# A nanobody against ribosomal protein uL30, side chain by side chain

The surface this nanobody covers on the large ribosomal subunit protein uL30 brings together strands, a stretch of helix and neighbouring loops. It offers hydrophobic side chains, accessible backbone groups and several positively charged arginines.

The target sequence: MSKTKEGTIKVKLVRSLIGIPEKQRRIVRALGLRKLNKIRIHKDTSSIRGMITKVNHLVIVERDKK

The starting nanobody: QVKLEESGGGLVQAGGSLRLSCAASGRTSSLNQMGWFRQTPGKERELVAAIFWSDGSTHYADSVKGRFTISRDNAKSTVYLQMNSLKPEDTAVYYCAALFKYEIDYYWGPGTQVTVSS

Folding the sequences together gives this model.
């Protein structure tokens, strides 16, 4: 069963980056989230998961998960 | 273990209101956010509203802004969704969701059906 996008994570930036440490801002930029309410779809890899966990207080993660 | 207990769904006529509740237990000291997603058959589960536990800030899907209000009782680790001016297109199974610090996988409630008849 490959189909349902298993292997993808949709990430939306929903909080301001004002006052956020530069290390976390770099992670947000690396995820492709350059402005508020921007959405990006990424492959579900350990690297992407690691990045998201470091900024999960700034984003909403939407996944198709069974 | 983490449990999410939902209540408040049901059948209502268009223009009506419903209030959903979801209480979290287990690991609640590390809550990062709670919220509501919804799903109709054959479609992806979509965000409705979320509230971040650190400061109570909220986020809404565009389709529900101005009609739905998310709130919380921080001491009870409970989130509420007040749904006003309901439309038939709001019909869906509504899932409570919780995210804990340093994780990316939401914990999900069993879902509650909301049906809005015209």
């Amino acid at each position: 069963m490959s189909k349902t996008k298993e292997g993808t994570i949709k990430v939306k930036l929903v909080r301001s980056l004002i006052g956020i440490p530069e290390k976390q801002r770099r992670i947000v930029r690396a995820l492709g989230l350059r402005k508020l309410n921007k959405i990006r779809i990424h492959k579900d890899t350990s690297s992407i998961r690691g990045m998201i966990t470091k900024v999960n207080h700034l984003v909403i993660v939407e996944r198709d998960k069974k | 273990q983490v449990k999410l207990e939902e209540s408040g769904g049901g059948l209502v006529q268009a223009g009506g209101s419903l209030r959903l509740s979801c209480a979290a237990s287990g690991r609640t000291s590390s809550l990062n956010q709670m919220g509501w997603f919804r799903q109709t058959p054959g479609k992806e589960r979509e965000l409705v509203a979320a509230i971040f536990w650190s400061d109570g800030s909220t986020h809404y899907a565009d389709s529900v802004k101005g009609r739905f209000t998310i709130s919380r009782d921080n001491a009870k680790s409970t989130v509420y969704l007040q749904m006003n001016s309901l439309k038939p297109e709001d019909t869906a199974v509504y899932y409570c969701a919780a995210l804990f610090k340093y994780e990316i996988d939401y914990y999900w409630g069993p879902g509650t059906q909301v049906t809005v008849s015209s």

Residues are numbered sequentially along each chain, not by an antibody scheme. Of the nanobody's binding loops, CDR1 starts beside target Asn56 and Val59, CDR2 faces the target loops carrying Arg15 and His57, and CDR3 reaches from the helix at Arg49 to the strand at Val61. The structures are computed, and each substitution's effect is inferred from the predicted interface rather than measured.

## Along the target's loops and helix

The first step, Ser54→Trp in CDR2, leaves predicted affinity about the same. Serine only grazes target Arg15, while tryptophan lays its ring against His57. The added contact brings no evident benefit, and the starting design stays.

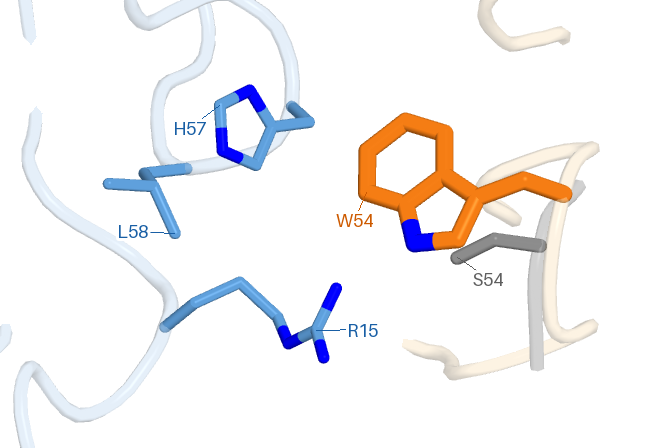
Ser54→Trp near target Arg15, His57 and Leu58, with the old side chain in gray, the new one in orange and target residues in blue. Dashes in these pictures mark polar contacts in a single prediction; the text counts only contacts that most of the models share.

Glu103→Phe in CDR3 also makes little difference to predicted binding and is not kept. Both residues hydrogen-bond to target Asn56 through their own backbone, which may be why an acid and an aromatic ring are interchangeable here.

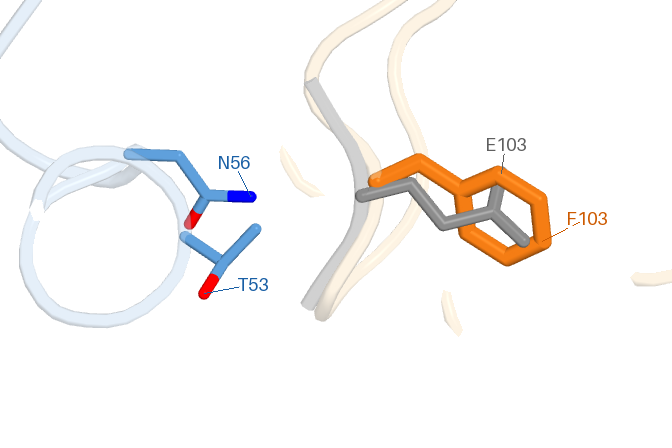
Glu103→Phe beside target Thr53 and Asn56.

With Ser54→Ala + Asp55→Glu, predicted affinity is again essentially unchanged. Alanine makes no lasting contact, while glutamate preserves aspartate's salt bridge to target Arg15 and rests its longer chain against that residue. The charge pairing is much as before, and the pair is set aside.

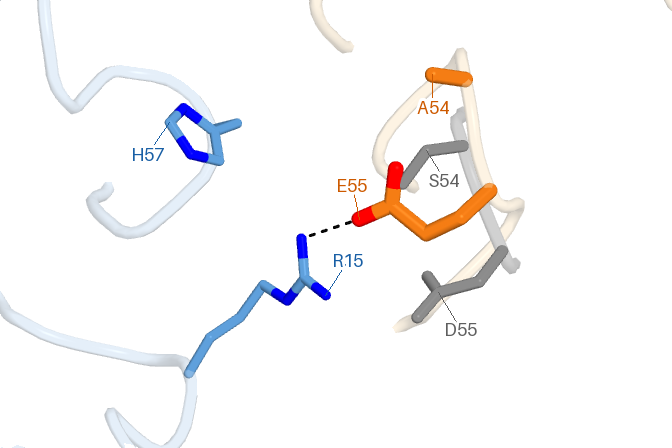
Ser54→Ala + Asp55→Glu with target Arg15 and His57.

Ser57→Gly + Ile104→Val is predicted to improve binding. In CDR2, glycine brushes target Arg15 just as serine does. In CDR3, the smaller valine retains target Arg49 and Ile52 but trades Thr53 on the helix for Ile9 on a strand. Valine may suit this largely hydrophobic patch, or glycine may let its loop settle differently; the step cannot separate the two. Both carry forward into the best design so far.

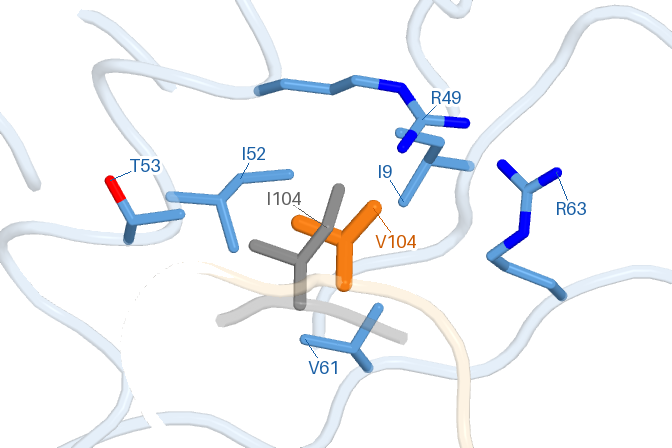
Ile104→Val among target Ile9, Arg49, Ile52 and Thr53.

## The strand backbone and its surroundings

Gln33→Glu + Tyr106→Asp is predicted to impair binding and is dropped. Beforehand, Gln33 in CDR1 and Tyr106 in CDR3 hydrogen-bond to the backbone of target Val59 and Val61, respectively. Afterwards the nanobody sits differently. Its Glu33 bonds to target Ser16 and the Leu17 backbone, its Asp106 bonds to the Gly19 backbone and pairs with Arg25, and both touch Ile18. Carboxylates cannot donate hydrogen bonds as glutamine and tyrosine can, which may help explain the departure from the strand.

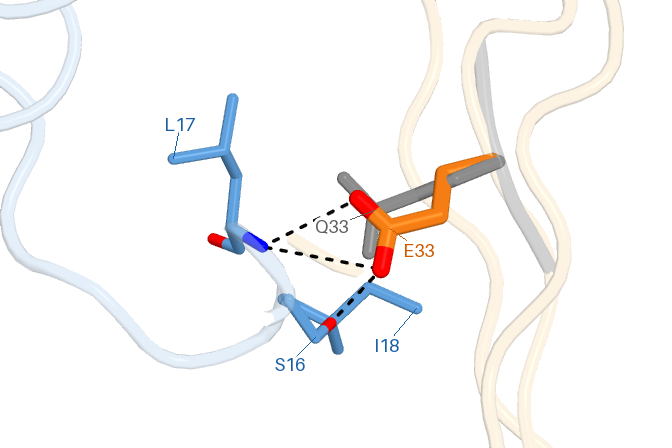
Gln33→Glu with target Ser16, Leu17 and Ile18, the old binder laid onto the new pose.

Predicted affinity is far lower with Phe52→Met + Tyr106→Pro, and neither is kept. The ring of Phe52 in CDR2 lies against target Val14, Arg15, His57 and Val59, while Tyr106 holds on to Val61. The variant cannot be placed reliably, so there are no new contacts to read. A flexible methionine may be a poor stand-in for the ring, proline may distort CDR3, or both.

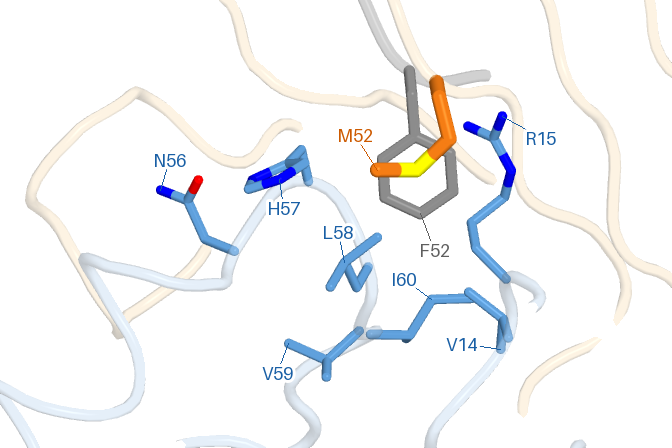
Phe52→Met with target residues including Val14, Arg15, His57 and Val59.

Asp55→Met + Val104→Trp has no clear effect on predicted binding. Methionine gives up the salt bridge to target Arg15 and only skims His57. Tryptophan keeps valine's partners, Ile9, Arg49 and Ile52, and adds Arg63, while binder His59 gains contact with target Ile60. There appears to be room for a large residue at binder position 104, though a gain and a loss could be cancelling. The best design so far stands.

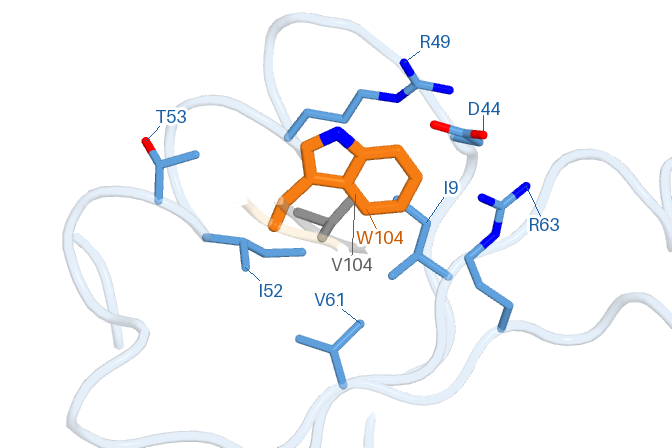
Val104→Trp among target Ile9, Arg49, Ile52 and Arg63.

## CDR2 opposite target Arg15

Phe52→Tyr lowers predicted affinity, so phenylalanine stays. The ring still meets target Val14, Arg15 and His57, but packing against Val59 gives way to a hydrogen bond with its backbone. A hydroxyl must shed water to enter an interface, and the new bond may not repay that cost.

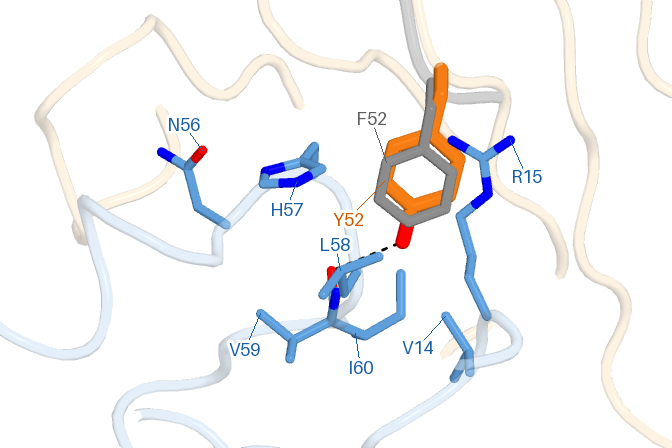
Phe52→Tyr beside target Val14, Arg15, His57 and Val59.

Asp55→Gly is likewise predicted to impair binding and is discarded. The salt bridge to target Arg15 disappears, and glycine makes no stable contact in its place. Methionine is tolerated here alongside Val104→Trp, so charge may not be the whole explanation: having no side chain could leave a gap or loosen the loop.

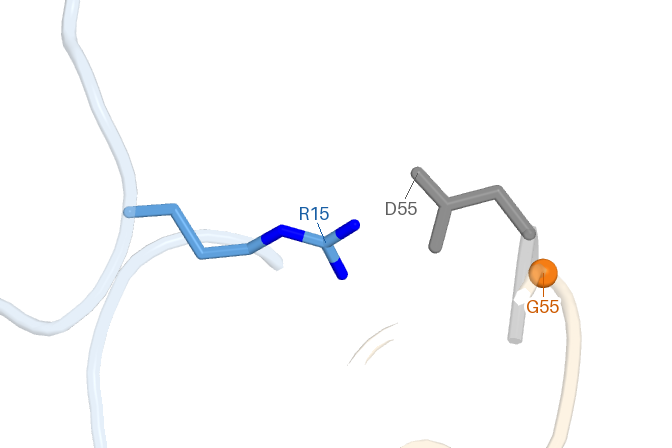
Asp55→Gly next to target Arg15.

## CDR3 and CDR1, from target Asn56 to Val61

Tyr102→Trp leaves predicted binding where it is. In this pose, either CDR3 ring makes only glancing contact with target Thr53 and Asn56, so the larger one seems to have little to grip. Tyrosine remains.

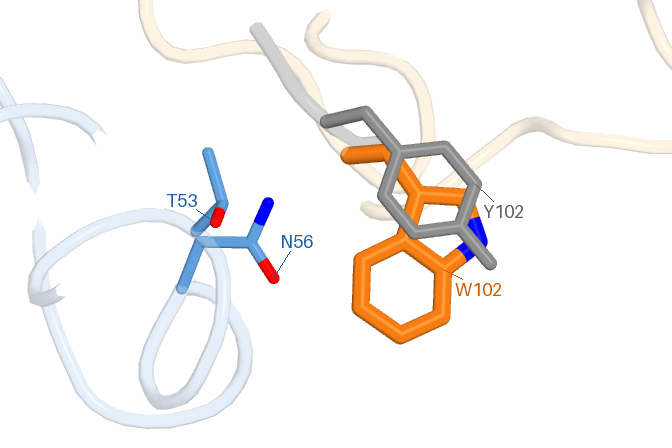
Tyr102→Trp near target Thr53 and Asn56.

Predicted affinity also holds steady with Tyr106→Met, which is not adopted. Methionine loses tyrosine's hydrogen bond to the target Val61 backbone and most of its packing there, while binder His59 picks up target Ile60. The bond is apparently dispensable in this design, or the new packing compensates.

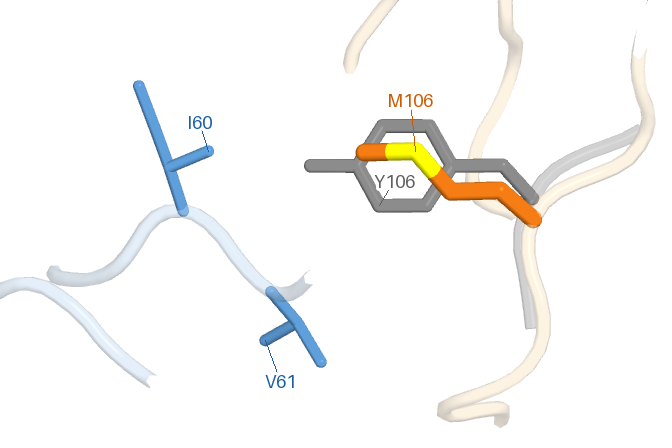
Tyr106→Met with target Ile60 and Val61.

For Asn32→Leu + Tyr106→Arg, predicted affinity is higher. Leucine in CDR1 sits against target Asn56, as asparagine does. Arginine gives up the packing on target Val61 but keeps the hydrogen bond to its backbone, and its own backbone bonds to target Lys65. Meanwhile binder Gln33 loses its bond to target Val59. The benefit could come from leucine's greasier surface or from arginine's long reach as a hydrogen-bond donor. Both join the best design so far.

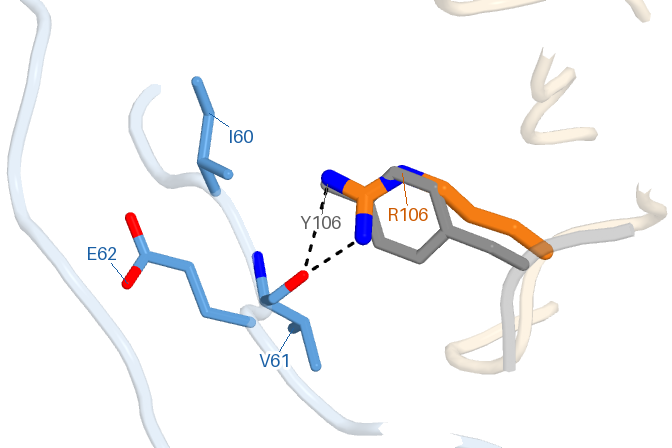
Tyr106→Arg alongside target Ile60, Val61 and Glu62.

Phe100→Gln in CDR3 is predicted to bind about equally well and is left behind. Phenylalanine has no persistent target contact and glutamine scarcely reaches Asn56, suggesting a peripheral position. Binder Leu32 gains contact with target His57, to no evident effect.

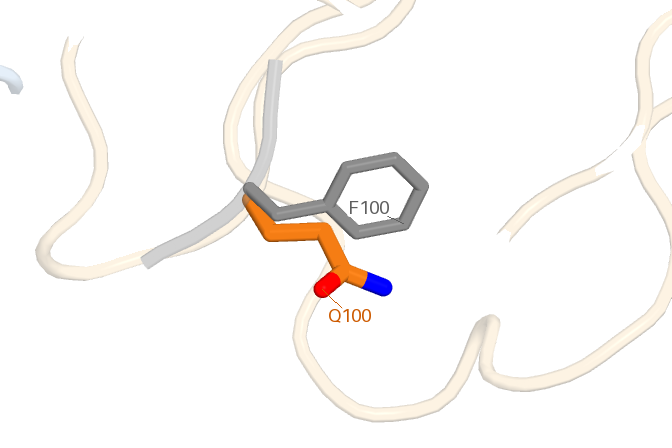
Phe100→Gln, with no target residue close enough to be drawn.

## Across the interface, from the Arg15 loop to the helix

Asp55→Val is predicted to improve binding greatly, and it carries forward. The salt bridge to target Arg15 is gone, and valine only lightly touches Arg15 and His57, so the local contacts do not explain the gain.

The whole nanobody shifts, however. Its Leu32 now meets target Thr53, and its Gln33 hydrogen-bonds to the backbone of Asn56 and Val59. In exchange, binder Phe52 leaves target Val14, binder Val104 leaves Ile52, and binder Asp105 loses a salt bridge to Arg49. Valine branches close to the backbone and may shape CDR2 for this new seating in a way that flexible glycine and methionine do not. Those variants predate Leu32 and Arg106, though, so the background may matter too.

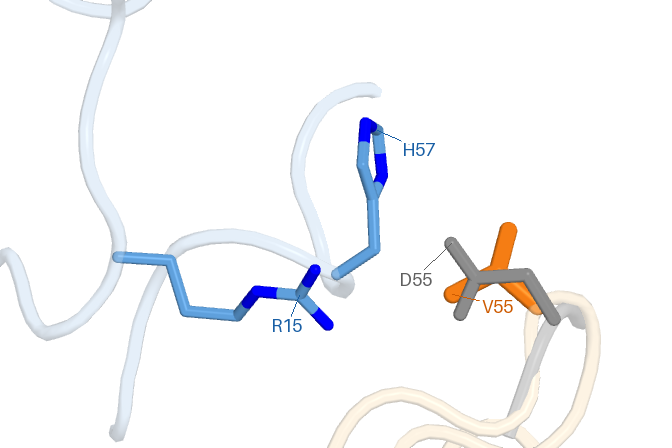
Asp55→Val with target Arg15 and His57, the old binder laid onto the new pose.

Gln33→Gly sharply lowers predicted affinity and is rejected. Glycine removes the amide that bonds to the backbone of target Asn56 and Val59, and no dependable binding arrangement emerges. An amide can both donate and accept hydrogen bonds, so Gln33 plausibly anchors the shifted pose, although glycine could also make CDR1 too mobile.

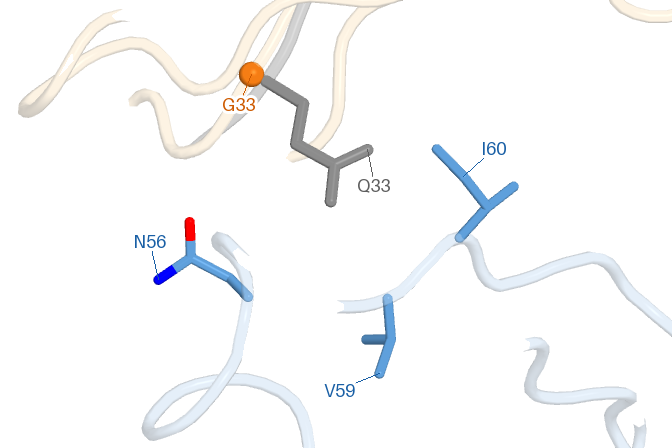
Gln33→Gly with target Asn56, Val59 and Ile60, the variant laid onto the earlier design's pose.

Tyr102→Leu is predicted to impair binding severely, so tyrosine is retained. In the shifted pose, Tyr102 lies against target Gly50 and Thr53 and makes backbone hydrogen bonds to Arg49 and Thr53. Leucine merely grazes Thr53, and the nanobody moves again. Binder Phe52 regains target Val14, binder His59 regains Ile60 and binder Glu103 bonds to Asn56, but Leu32 loses target Thr53 and Gln33 loses its hold on the target backbone.

Glycine leaves an open spot on a helix that a flat ring may cover better than a branched chain. The neutral result for tryptophan fits this idea, though it comes from a pose in which this position is hardly engaged.

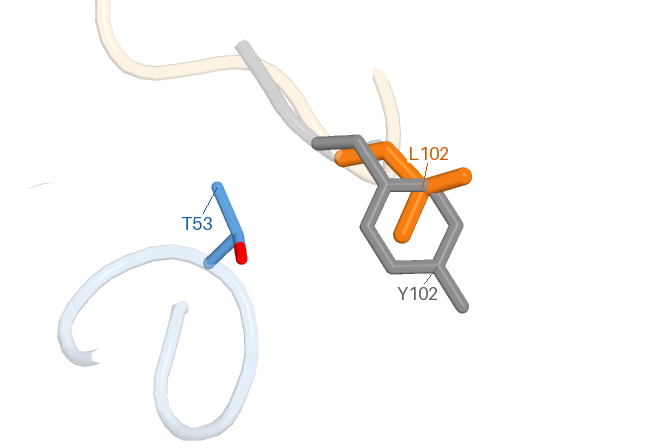
Tyr102→Leu beside target Thr53, the old binder laid onto the new pose.

## The interface as a whole

The best design overall carries Asn32→Leu + Asp55→Val + Ser57→Gly + Ile104→Val + Tyr106→Arg. Its predicted affinity is far higher than the starting nanobody's, and its interface is modelled with confidence.

Its sequence: QVKLEESGGGLVQAGGSLRLSCAASGRTSSLLQMGWFRQTPGKERELVAAIFWSVGGTHYADSVKGRFTISRDNAKSTVYLQMNSLKPEDTAVYYCAALFKYEVDRYWGPGTQVTVSS

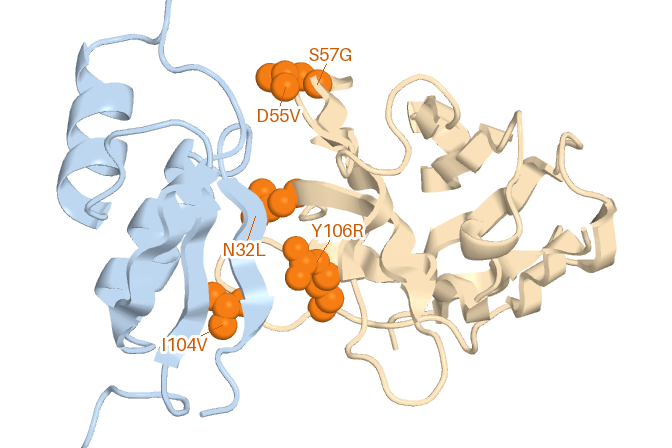
The final complex, with the target in pale blue, the binder in pale orange and side chains that differ from the start as orange spheres.

The predictions favor a binder that hydrogen-bonds to the target's backbone and packs aromatic rings on either side. The clearest cases are binder Gln33, with its amide at target Asn56 and Val59; binder Tyr102, against the helix at Gly50 and Thr53; and binder Phe52, a nonpolar ring against Arg15, His57 and Ile60. At binder position 55, they strongly prefer valine to a salt-bridging aspartate, at least in this background.

Around that core, binder Leu32 covers target Thr53 and Asn56, binder Val104 offers a hydrophobic side chain to Ile9, Arg49 and Val61, and binder Arg106 bonds to the Val61 backbone. These, like Gly57, are supported only as members of pairs. Binder Asp105 forms a salt bridge with target Arg63, but its contribution is untested.

The predictions argue against glycine at binder positions 33 and 55, tyrosine at 52 and leucine at 102, as well as acids at 33 and 106 together, or methionine at 52 with proline at 106. They show no reward for bulk alone, whether tryptophan at 54 or phenylalanine at 103, and favor side chains that keep the nanobody seated against both strand and helix.